Target: the flagellar FliJ protein from *Leptospira interrogans*, MKRFQFSLEPVLNLRKKKEDEKLKAFSKVAGEINQIRNSILENEKQIEHLTGESHTLHGASLRDYQLHQGYIRSLITKNENLESDIENRKSELDSKRADLILAQKDRKILEILKENQYKDYKRLYFKKKIRTRRTLQSTKIH

Starting binder, a nanobody numbered sequentially along the chain shown: QVQLQESGGGLVQPGGSLRLSCAASGTGGKIYSAGWYRQAPGKERELVASIFSSGRTRYAESVEGRFTISRDNVKNTLYLQMNSLKPEDTAMYYCRDYRTNSWGQGTQVTVSS

The two are predicted to dock like this:
């Protein structure tokens, strides 16, 4: 009596490794985009702070006011560039997502096949148990 | 330099609504990050709402839930939808383009019975 052995286990393991590679590739690009989004948010918080506080610059020099406005402008320009960076990366993210979805489907097909073979194995094991009991009863074979 | 022109102010009863517009023109081009401010007589100008290039919006606590800032990139126009207006909202309202630090001339909003 043999323990259950999935005949395509090496192929399933290869599919799992391939899926993991695609997941890592997708996650890398997604992480890069998320880091860019976080930078945009940080700059927006600075813009919000600089534009939203009571910065009536009472007693402030024209130079101080100009430096303040120049900093706001620099943050806005930086965010415009960062937003462009995200847009340029969207096609790569979509490509990596598609690769991952295909790898997941390939792995799932073999998981379903393994599950079905295990169900067949359990049924065969039950049949062998019944047949062994019949043989030990020494009934006449026909 | 961008030129900004507010419109849509007027006299309205408490609980009423107004929609302010801020049309941008001139060589300054597109409104990118911008906001609405207001100044009541004898008070300092205060921020009412901001919109950023990402689409993220922020509001003063006194107007949150009642006012909505939005932007139409095709018309190059900033909007402020003001609902459930209160006498405390009475002020001259200004739009500001943050990149160019350009201000409009203002539009008066008066909320009175």
């Amino acid at each position: 009596m043999k323990r259950f052995q999935f005949s395509l286990e090496p192929v399933l393991n290869l599919r799992k490794k391939k899926e993991d590679e695609k997941l890592k590739a997708f996650s890398k690009v997604a992480g890069e985009i998320n880091q860019i989004r976080n930078s945009i948010l940080e700059n927006e918080k600075q813009i919000e702070h600089l534009t939203g506080e009571s910065h009536t610059l009472h007693g402030a020099s024209l130079r101080d006011y100009q430096l303040h406005q120049g900093y706001i402008r620099s943050l806005i320009t930086k965010n415009e560039n960062l937003e462009s960076d995200i847009e340029n990366r969207k096609s790569e993210l979509d490509s990596k997502r598609a690769d991952l979805i295909l790898a997941q489907k390939d792995r799932k097909i073999l998981e379903i096949l393994k599950e079905n073979q295990y169900k067949d194995y359990k049924r065969l094991y039950f049949k062998k148990k019944i047949r062994t009991r019949r043989t030990l009863q020494s009934t006449k074979i026909h | 330099q961008v030129q900004l022109q507010e419109s849509g102010g007027g006299l309205v009863q408490p609980g009423g609504s107004l929609r302010l517009s801020c049309a941008a023109s001139g060589t300054g081009g597109k409104i990118y990050s911008a906001g609405w401010y207001r100044q009541a007589p004898g008070k300092e100008r205060e921020l009412v709402a901001s919109i950023f290039s990402s689409g993220r919006t922020r509001y003063a606590e006194s107007v949150e839930g009642r006012f909505t800032i939005s932007r139409d990139n095709v018309k190059n126009t900033l909007y402020l939808q003001m609902n459930s207006l209160k006498p405390e909202d009475t002020a001259m309202y200004y739009c500001r383009d943050y990149r160019t630090n350009s201000w409009g001339q203002g539009t008066q909003v008066t909320v009175s019975s």

A structure prediction model supplies every structure and every binding outcome described here; none has been measured.

### Step 1: Y32K, F52E, R56W, R99Q

The four substitutions Y32K, F52E, R56W and R99Q are together predicted to be severely damaging, and the template stays as it is. In the template, Tyr32 in CDR1 packs on target Ile76 and Glu80 and hydrogen-bonds to Glu83. In CDR2, Phe52 packs on target Glu44, Ile47 and Glu48, while Arg56 forms salt bridges with Glu44 and Glu48. Arg99, in CDR3, packs on target Ile76. The model finds no dependable placement for the variant. A likely contributor is F52E, which puts a negative charge among target glutamates, but the four changes cannot be separated.

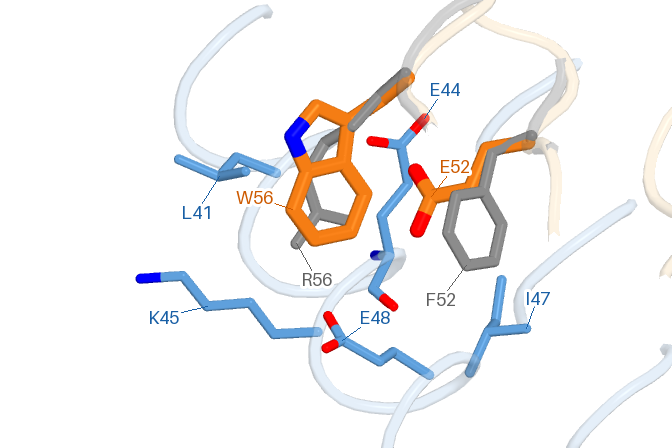
R56W and F52E with target Leu41, Glu44, Lys45, Ile47 and Glu48; old side chains are gray, new ones orange and target residues blue. Here and below, any dashes link polar atoms that lie close in one sampled model; the text counts only contacts that most of the models share.

### Step 2: S33L, R99E

This step combines S33L in CDR1 with R99E in CDR3. By the score the pair is far inferior, so the template is kept. Ser33 and Arg99 both pack on target Ile76 in the template, and the backbone of Arg99 also hydrogen-bonds to target Arg73. With both substitutions, the predicted pose loses its reliability. Reversing the charge at position 99 probably hurts, since target Glu80 and Glu83 lie close by, though leucine at 33 may share the blame.

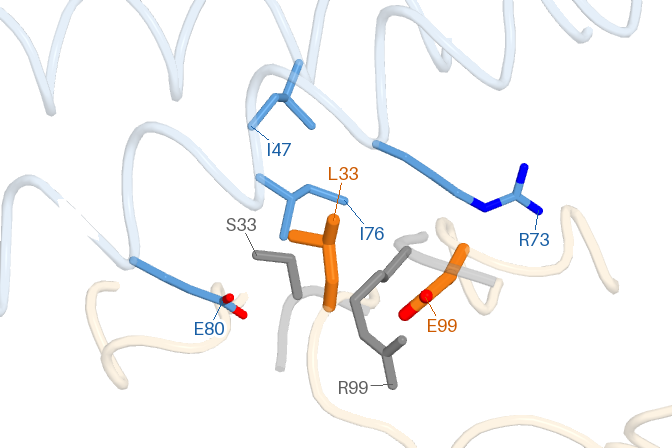
R99E and S33L with target Ile47, Arg73, Ile76 and Glu80.

### Step 3: R58Q, R96K

R58Q falls in CDR2 and R96K in CDR3. Their combination is predicted to be severely damaging and is not carried forward. Arg58 packs on target Glu48 and forms a salt bridge with it; Arg96 hydrogen-bonds to target Gln69. Neither contact can be traced in the variant, whose placement is uncertain. Glutamine is neutral and cannot replace the salt bridge, which may explain part of the loss. Lysine keeps the charge at 96, and its own effect stays unknown.

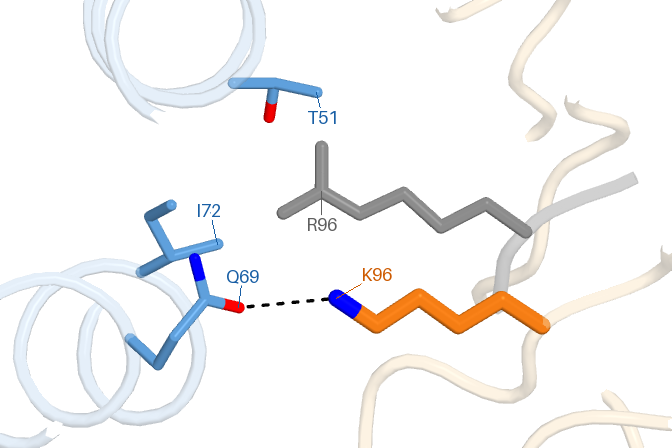
R96K with target Thr51, Gln69 and Ile72.

### Step 4: G29F

G29F is a single substitution in CDR1. It is far inferior by the score, and the template is unchanged. Gly29 has no steady contact with the target, so no known interaction is being removed, yet the model can no longer settle on a pose. The contacts do not explain this result. One possibility is that a bulky aromatic side chain disturbs the loop itself.

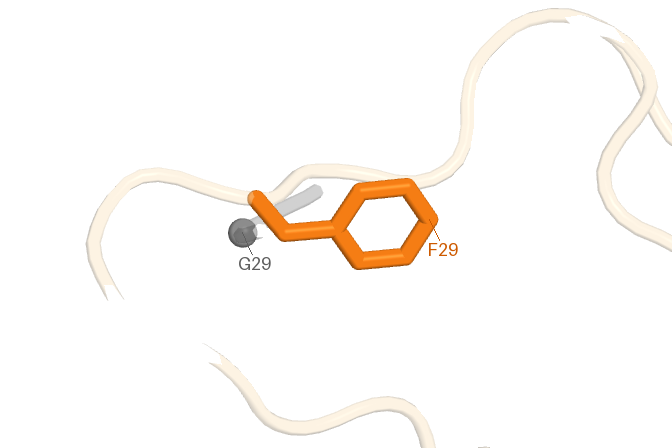
G29F, where no target residue is close enough to be drawn.

### Step 5: S53K, Y98F

S53K in CDR2 is paired with Y98F in CDR3. The pair is predicted to be advantageous, and the variant becomes the template. Ser53 hydrogen-bonds to target Glu83; Lys53 instead packs on Glu83 and forms a salt bridge with it, as opposite charges allow. Position 98 packs on target Thr51 both before and after, so the tyrosine hydroxyl seems dispensable there. Ser33 loses its packing on target Ile76. Which substitution brings the gain is not resolved.

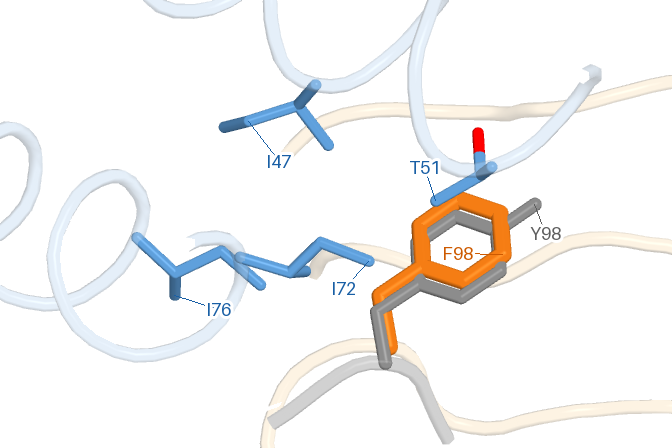
Y98F with target Ile47, Thr51, Ile72 and Ile76.

### Step 6: S33T

S33T changes one CDR1 residue. It is superior by the score and is carried forward. In the current template, Ser33 makes only marginal contact with target Ile76, whereas Thr33 packs against it. The extra methyl group of threonine plausibly gives the isoleucine more nonpolar surface to meet. Lys53 no longer packs on target Glu83, but the predicted balance is still favorable. Because the substitution is made alone, the improvement belongs to it.

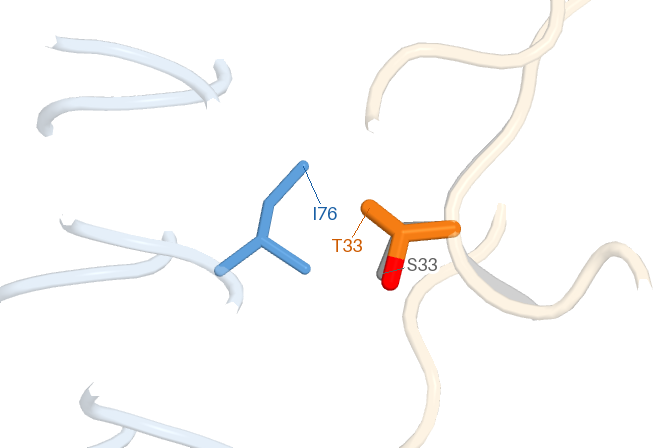
S33T with target Ile76.

### Step 7: R99E

R99E, seen earlier beside S33L, is now made alone in CDR3. It is predicted to be severely damaging, so the template remains. Arg99 packs on target Ile76; with glutamate there, the model gives no trustworthy pose. This isolates the effect: the charge reversal is enough to spoil the prediction without any change at position 33. Repulsion from nearby target Glu80 is a reasonable explanation.

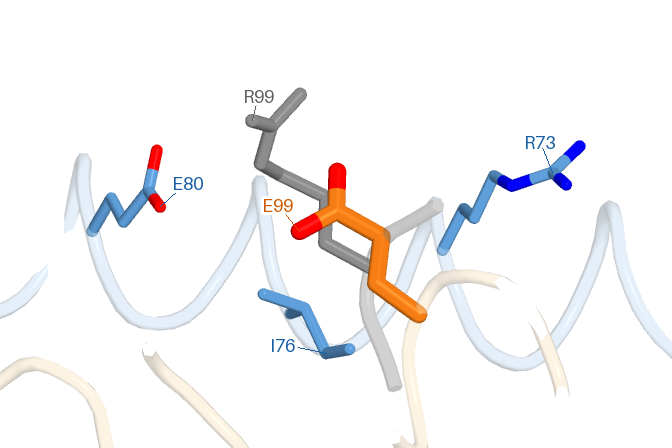
R99E with target Arg73, Ile76 and Glu80.

### Step 8: F52Y, S54T, R58S, R99W

Three CDR2 substitutions, F52Y, S54T and R58S, join R99W in CDR3. The set is far inferior by the score and is dropped, although its contacts can still be followed. Tyr52 keeps its packing on target Glu44 and Ile47 but loses Glu48. Thr54 packs on target Glu83 in place of the hydrogen bond from Ser54 to Glu44. Ser58 has no steady contact, whereas Arg58 has a salt bridge with Glu48. Trp99 packs on target Arg73 and Ile76, and Phe98 gains packing on Ile47. Losing the charge at 58 is a plausible cause, but it is not isolated.

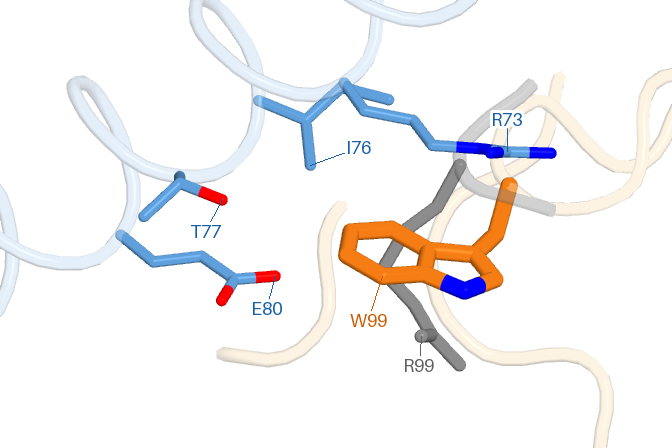
R99W with target Arg73, Ile76, Thr77 and Glu80.

### Step 9: G29Y, Y32T, K53S, R56H

G29Y and Y32T alter CDR1, while K53S and R56H alter CDR2. Together they are predicted to be advantageous, and they enter the template. Tyr29, like Gly29, makes no steady contact. Tyr32 has none in this template either, but Thr32 hydrogen-bonds to target Glu80. Ser53 recovers the hydrogen bond to Glu83, where Lys53 has only a marginal touch. His56 gives up the salt bridges of Arg56 with Glu44 and Glu48, yet packs on Leu41 and Glu44 and hydrogen-bonds to Glu44. Arg99 gains a hydrogen bond to Thr77 and a salt bridge with Glu80, while Phe52 loses its packing on Glu48. The new polar contacts with target glutamates may outweigh the losses; no single substitution can claim the gain.

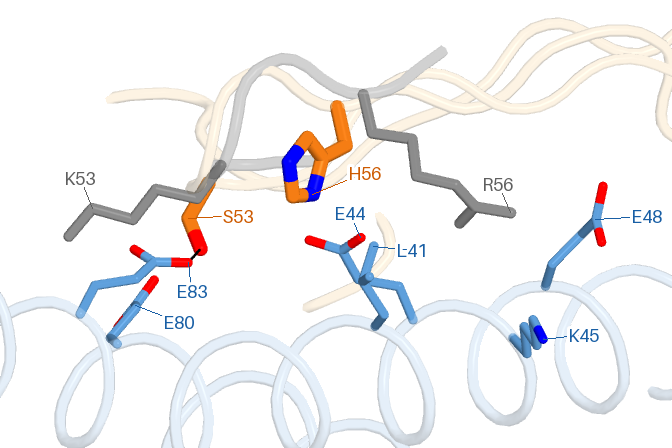
R56H and K53S with target Leu41, Glu44, Lys45, Glu48, Glu80 and Glu83.

### Step 10: N101D

N101D is a lone CDR3 substitution. It is predicted to be tolerated, scoring about the same as the template, which is retained. Asn101 hydrogen-bonds to target Tyr65 and packs on Gln69, and Asp101 does both as well. The two side chains are similar in size and both polar, which fits the neutral outcome.

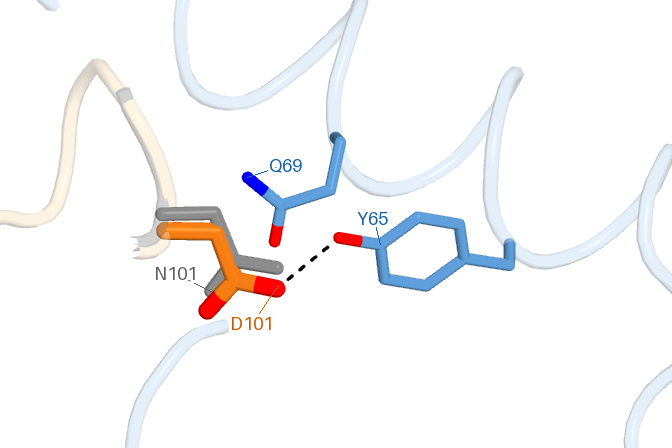
N101D with target Tyr65 and Gln69.

### Step 11: F52L, S53G

F52L and S53G are neighbors in CDR2. As a pair they are predicted to be severely damaging, and the template stands. Phe52 packs on target Glu44 and Ile47, and Ser53 hydrogen-bonds to Glu83. Glycine has no side chain to make that bond, and leucine lacks an aromatic ring. The variant has no well-defined pose, so either loss could be responsible.

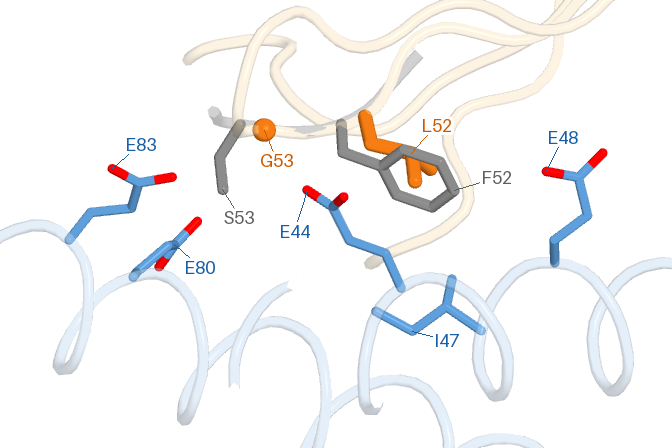
F52L and S53G with target Glu44, Ile47, Glu48, Glu80 and Glu83.

### Step 12: F52L

F52L is now made without S53G. It is far inferior by the score, and the template does not change. Once again the model cannot position the binder with confidence. The substitution is therefore damaging by itself, whatever S53G adds. Leucine is nonpolar too, so the smaller, non-aromatic side chain is the likely problem where Phe52 packs on target Glu44 and Ile47.

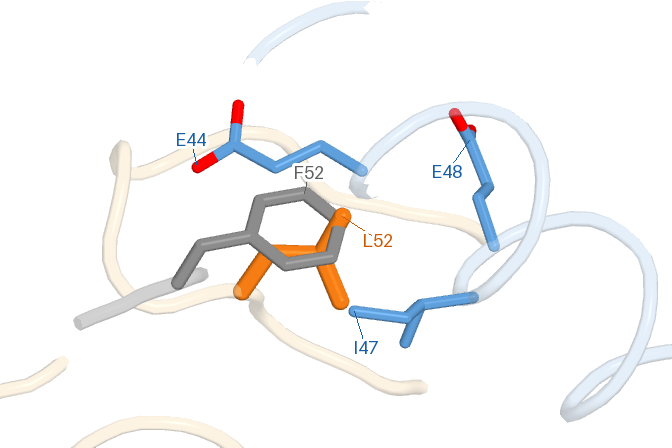
F52L with target Glu44, Ile47 and Glu48.

### Step 13: T32Y, T33I, S50G, F98Y

T32Y and T33I are in CDR1, S50G in CDR2 and F98Y in CDR3. The combination is predicted to be severely damaging and is set aside. In the template, Thr32 hydrogen-bonds to target Glu80, Thr33 packs on Ile76, Ser50 lies at the edge of contact with Glu48, and Phe98 packs on Ile47 and Thr51. None of these survives in a confident pose. Tyr98 brings a polar hydroxyl to a partly nonpolar site, a possible but unproven cause.

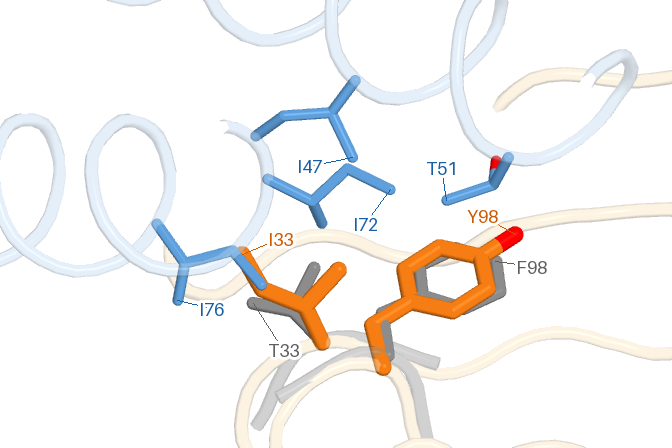
F98Y and T33I with target Ile47, Thr51, Ile72 and Ile76.

### Step 14: T33K, S54T, R58G, N101L

T33K, S54T, R58G and N101L span all three CDRs. Jointly they are far inferior by the score, leaving the template in place. Thr33 packs on target Ile76; Ser54 hydrogen-bonds to Glu44 and, through its backbone, to Glu83. Arg58 packs on Lys45 and Glu48 and has a salt bridge with Glu48, and Asn101 hydrogen-bonds to Tyr65. The variant's pose is too uncertain to show what replaces them. Glycine at 58 removes a charged side chain outright, which probably contributes.

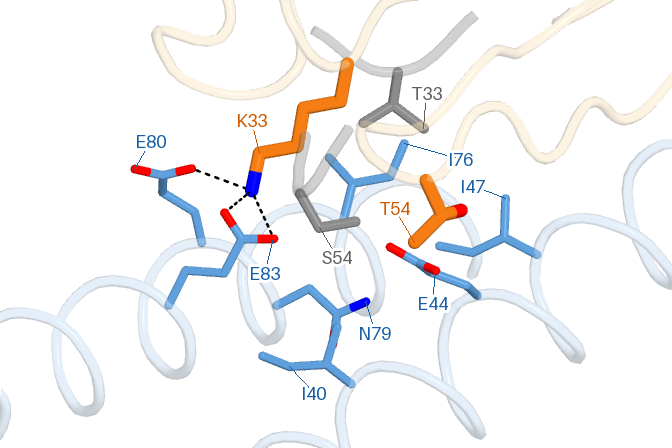
T33K and S54T with target Ile40, Glu44, Ile47, Ile76, Asn79, Glu80 and Glu83.

### Step 15: T33M, S54D

T33M in CDR1 is tested with S54D in CDR2. The pair is predicted to be severely damaging, and the template is kept. Thr33 packs on target Ile76, while Ser54 hydrogen-bonds to Glu44 and its backbone to Glu83. The model offers no secure placement for the variant. Aspartate would set a negative charge against those glutamates, so repulsion is a fair inference, although methionine at 33 is not excluded.

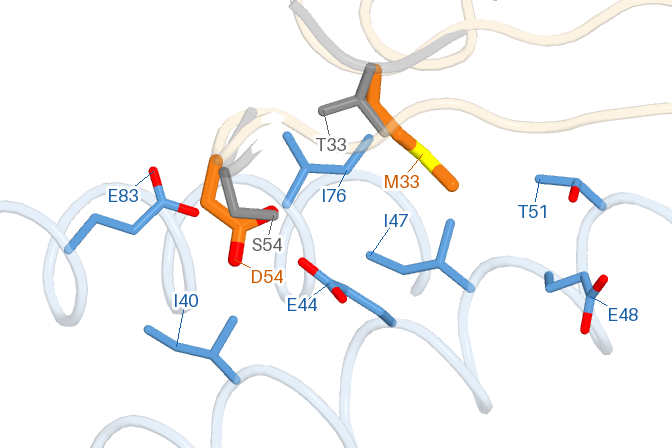
T33M and S54D with target Ile40, Glu44, Ile47, Glu48, Thr51, Ile76 and Glu83.

### Step 16: Y29S, T32R, H56R, F98R

Y29S and T32R alter CDR1, H56R alters CDR2 and F98R alters CDR3. The set is far inferior by the score and is not adopted. Ser29 has no steady contact, as before. Arg32 packs on target Glu80 in place of the hydrogen bond, and Arg56 regains a salt bridge with Glu44. Arg98 hydrogen-bonds to Thr51 but loses the packing of Phe98 on Ile47 and Thr51. Framework residues Tyr37 and Leu47 also lose their contacts with Thr51 and Gly52. Replacing an aromatic side chain with a charged one at 98 is a likely factor, not an isolated one.

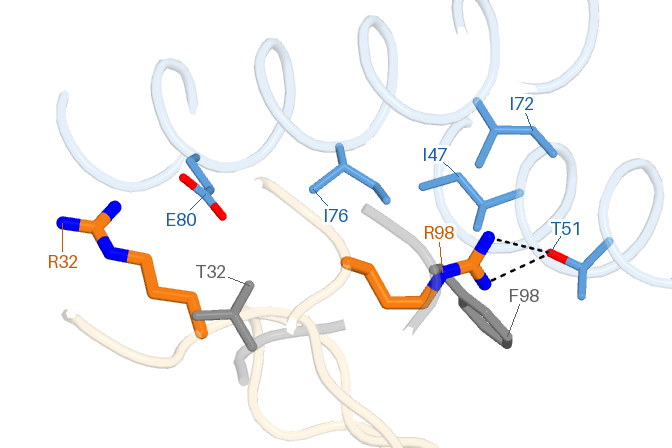
F98R and T32R with target Ile47, Thr51, Ile72, Ile76 and Glu80.

### Final design

The best design is the template from step 9, predicted to be far superior to the starting binder: QVQLQESGGGLVQPGGSLRLSCAASGTGYKITTAGWYRQAPGKERELVASIFSSGHTRYAESVEGRFTISRDNVKNTLYLQMNSLKPEDTAMYYCRDFRTNSWGQGTQVTVSS

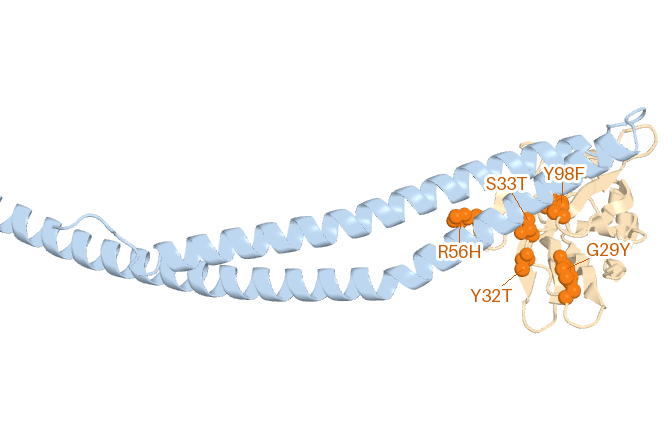
The whole final complex, with the target pale blue, the binder pale orange and the side chains that differ from the start as orange spheres.

### What this target wants from a binder

The predictions favor a binder that matches a glutamate-rich helical surface with positive and polar groups, and its nonpolar patches with well-fitted side chains. Phe52 is the clearest requirement: leucine fails alone, and glutamate and tyrosine fail in combinations. Arg99 should stay, since glutamate fails alone and no tested replacement succeeds. Arg58 probably matters for its salt bridge with target Glu48, though its replacements are tested only in company.

At 33, threonine suits target Ile76 better than serine; larger side chains appear only in failed combinations. Phenylalanine is the favored choice at 98, with the evidence again coming from combinations. Small hydroxyl side chains serve at 32, 53 and 54, facing target glutamates, although lysine at 53 also appears in an improved design. Histidine at 56 is part of the best design, but its separate value is unknown. Position 101 accepts asparagine or aspartate beside target Tyr65 and Gln69.

What to avoid is negative charge near target Glu44, Glu80 and Glu83, and loss of the aromatic ring at 52. Position 29 calls for caution: phenylalanine fails alone, tyrosine sits in the best design, and contacts explain neither.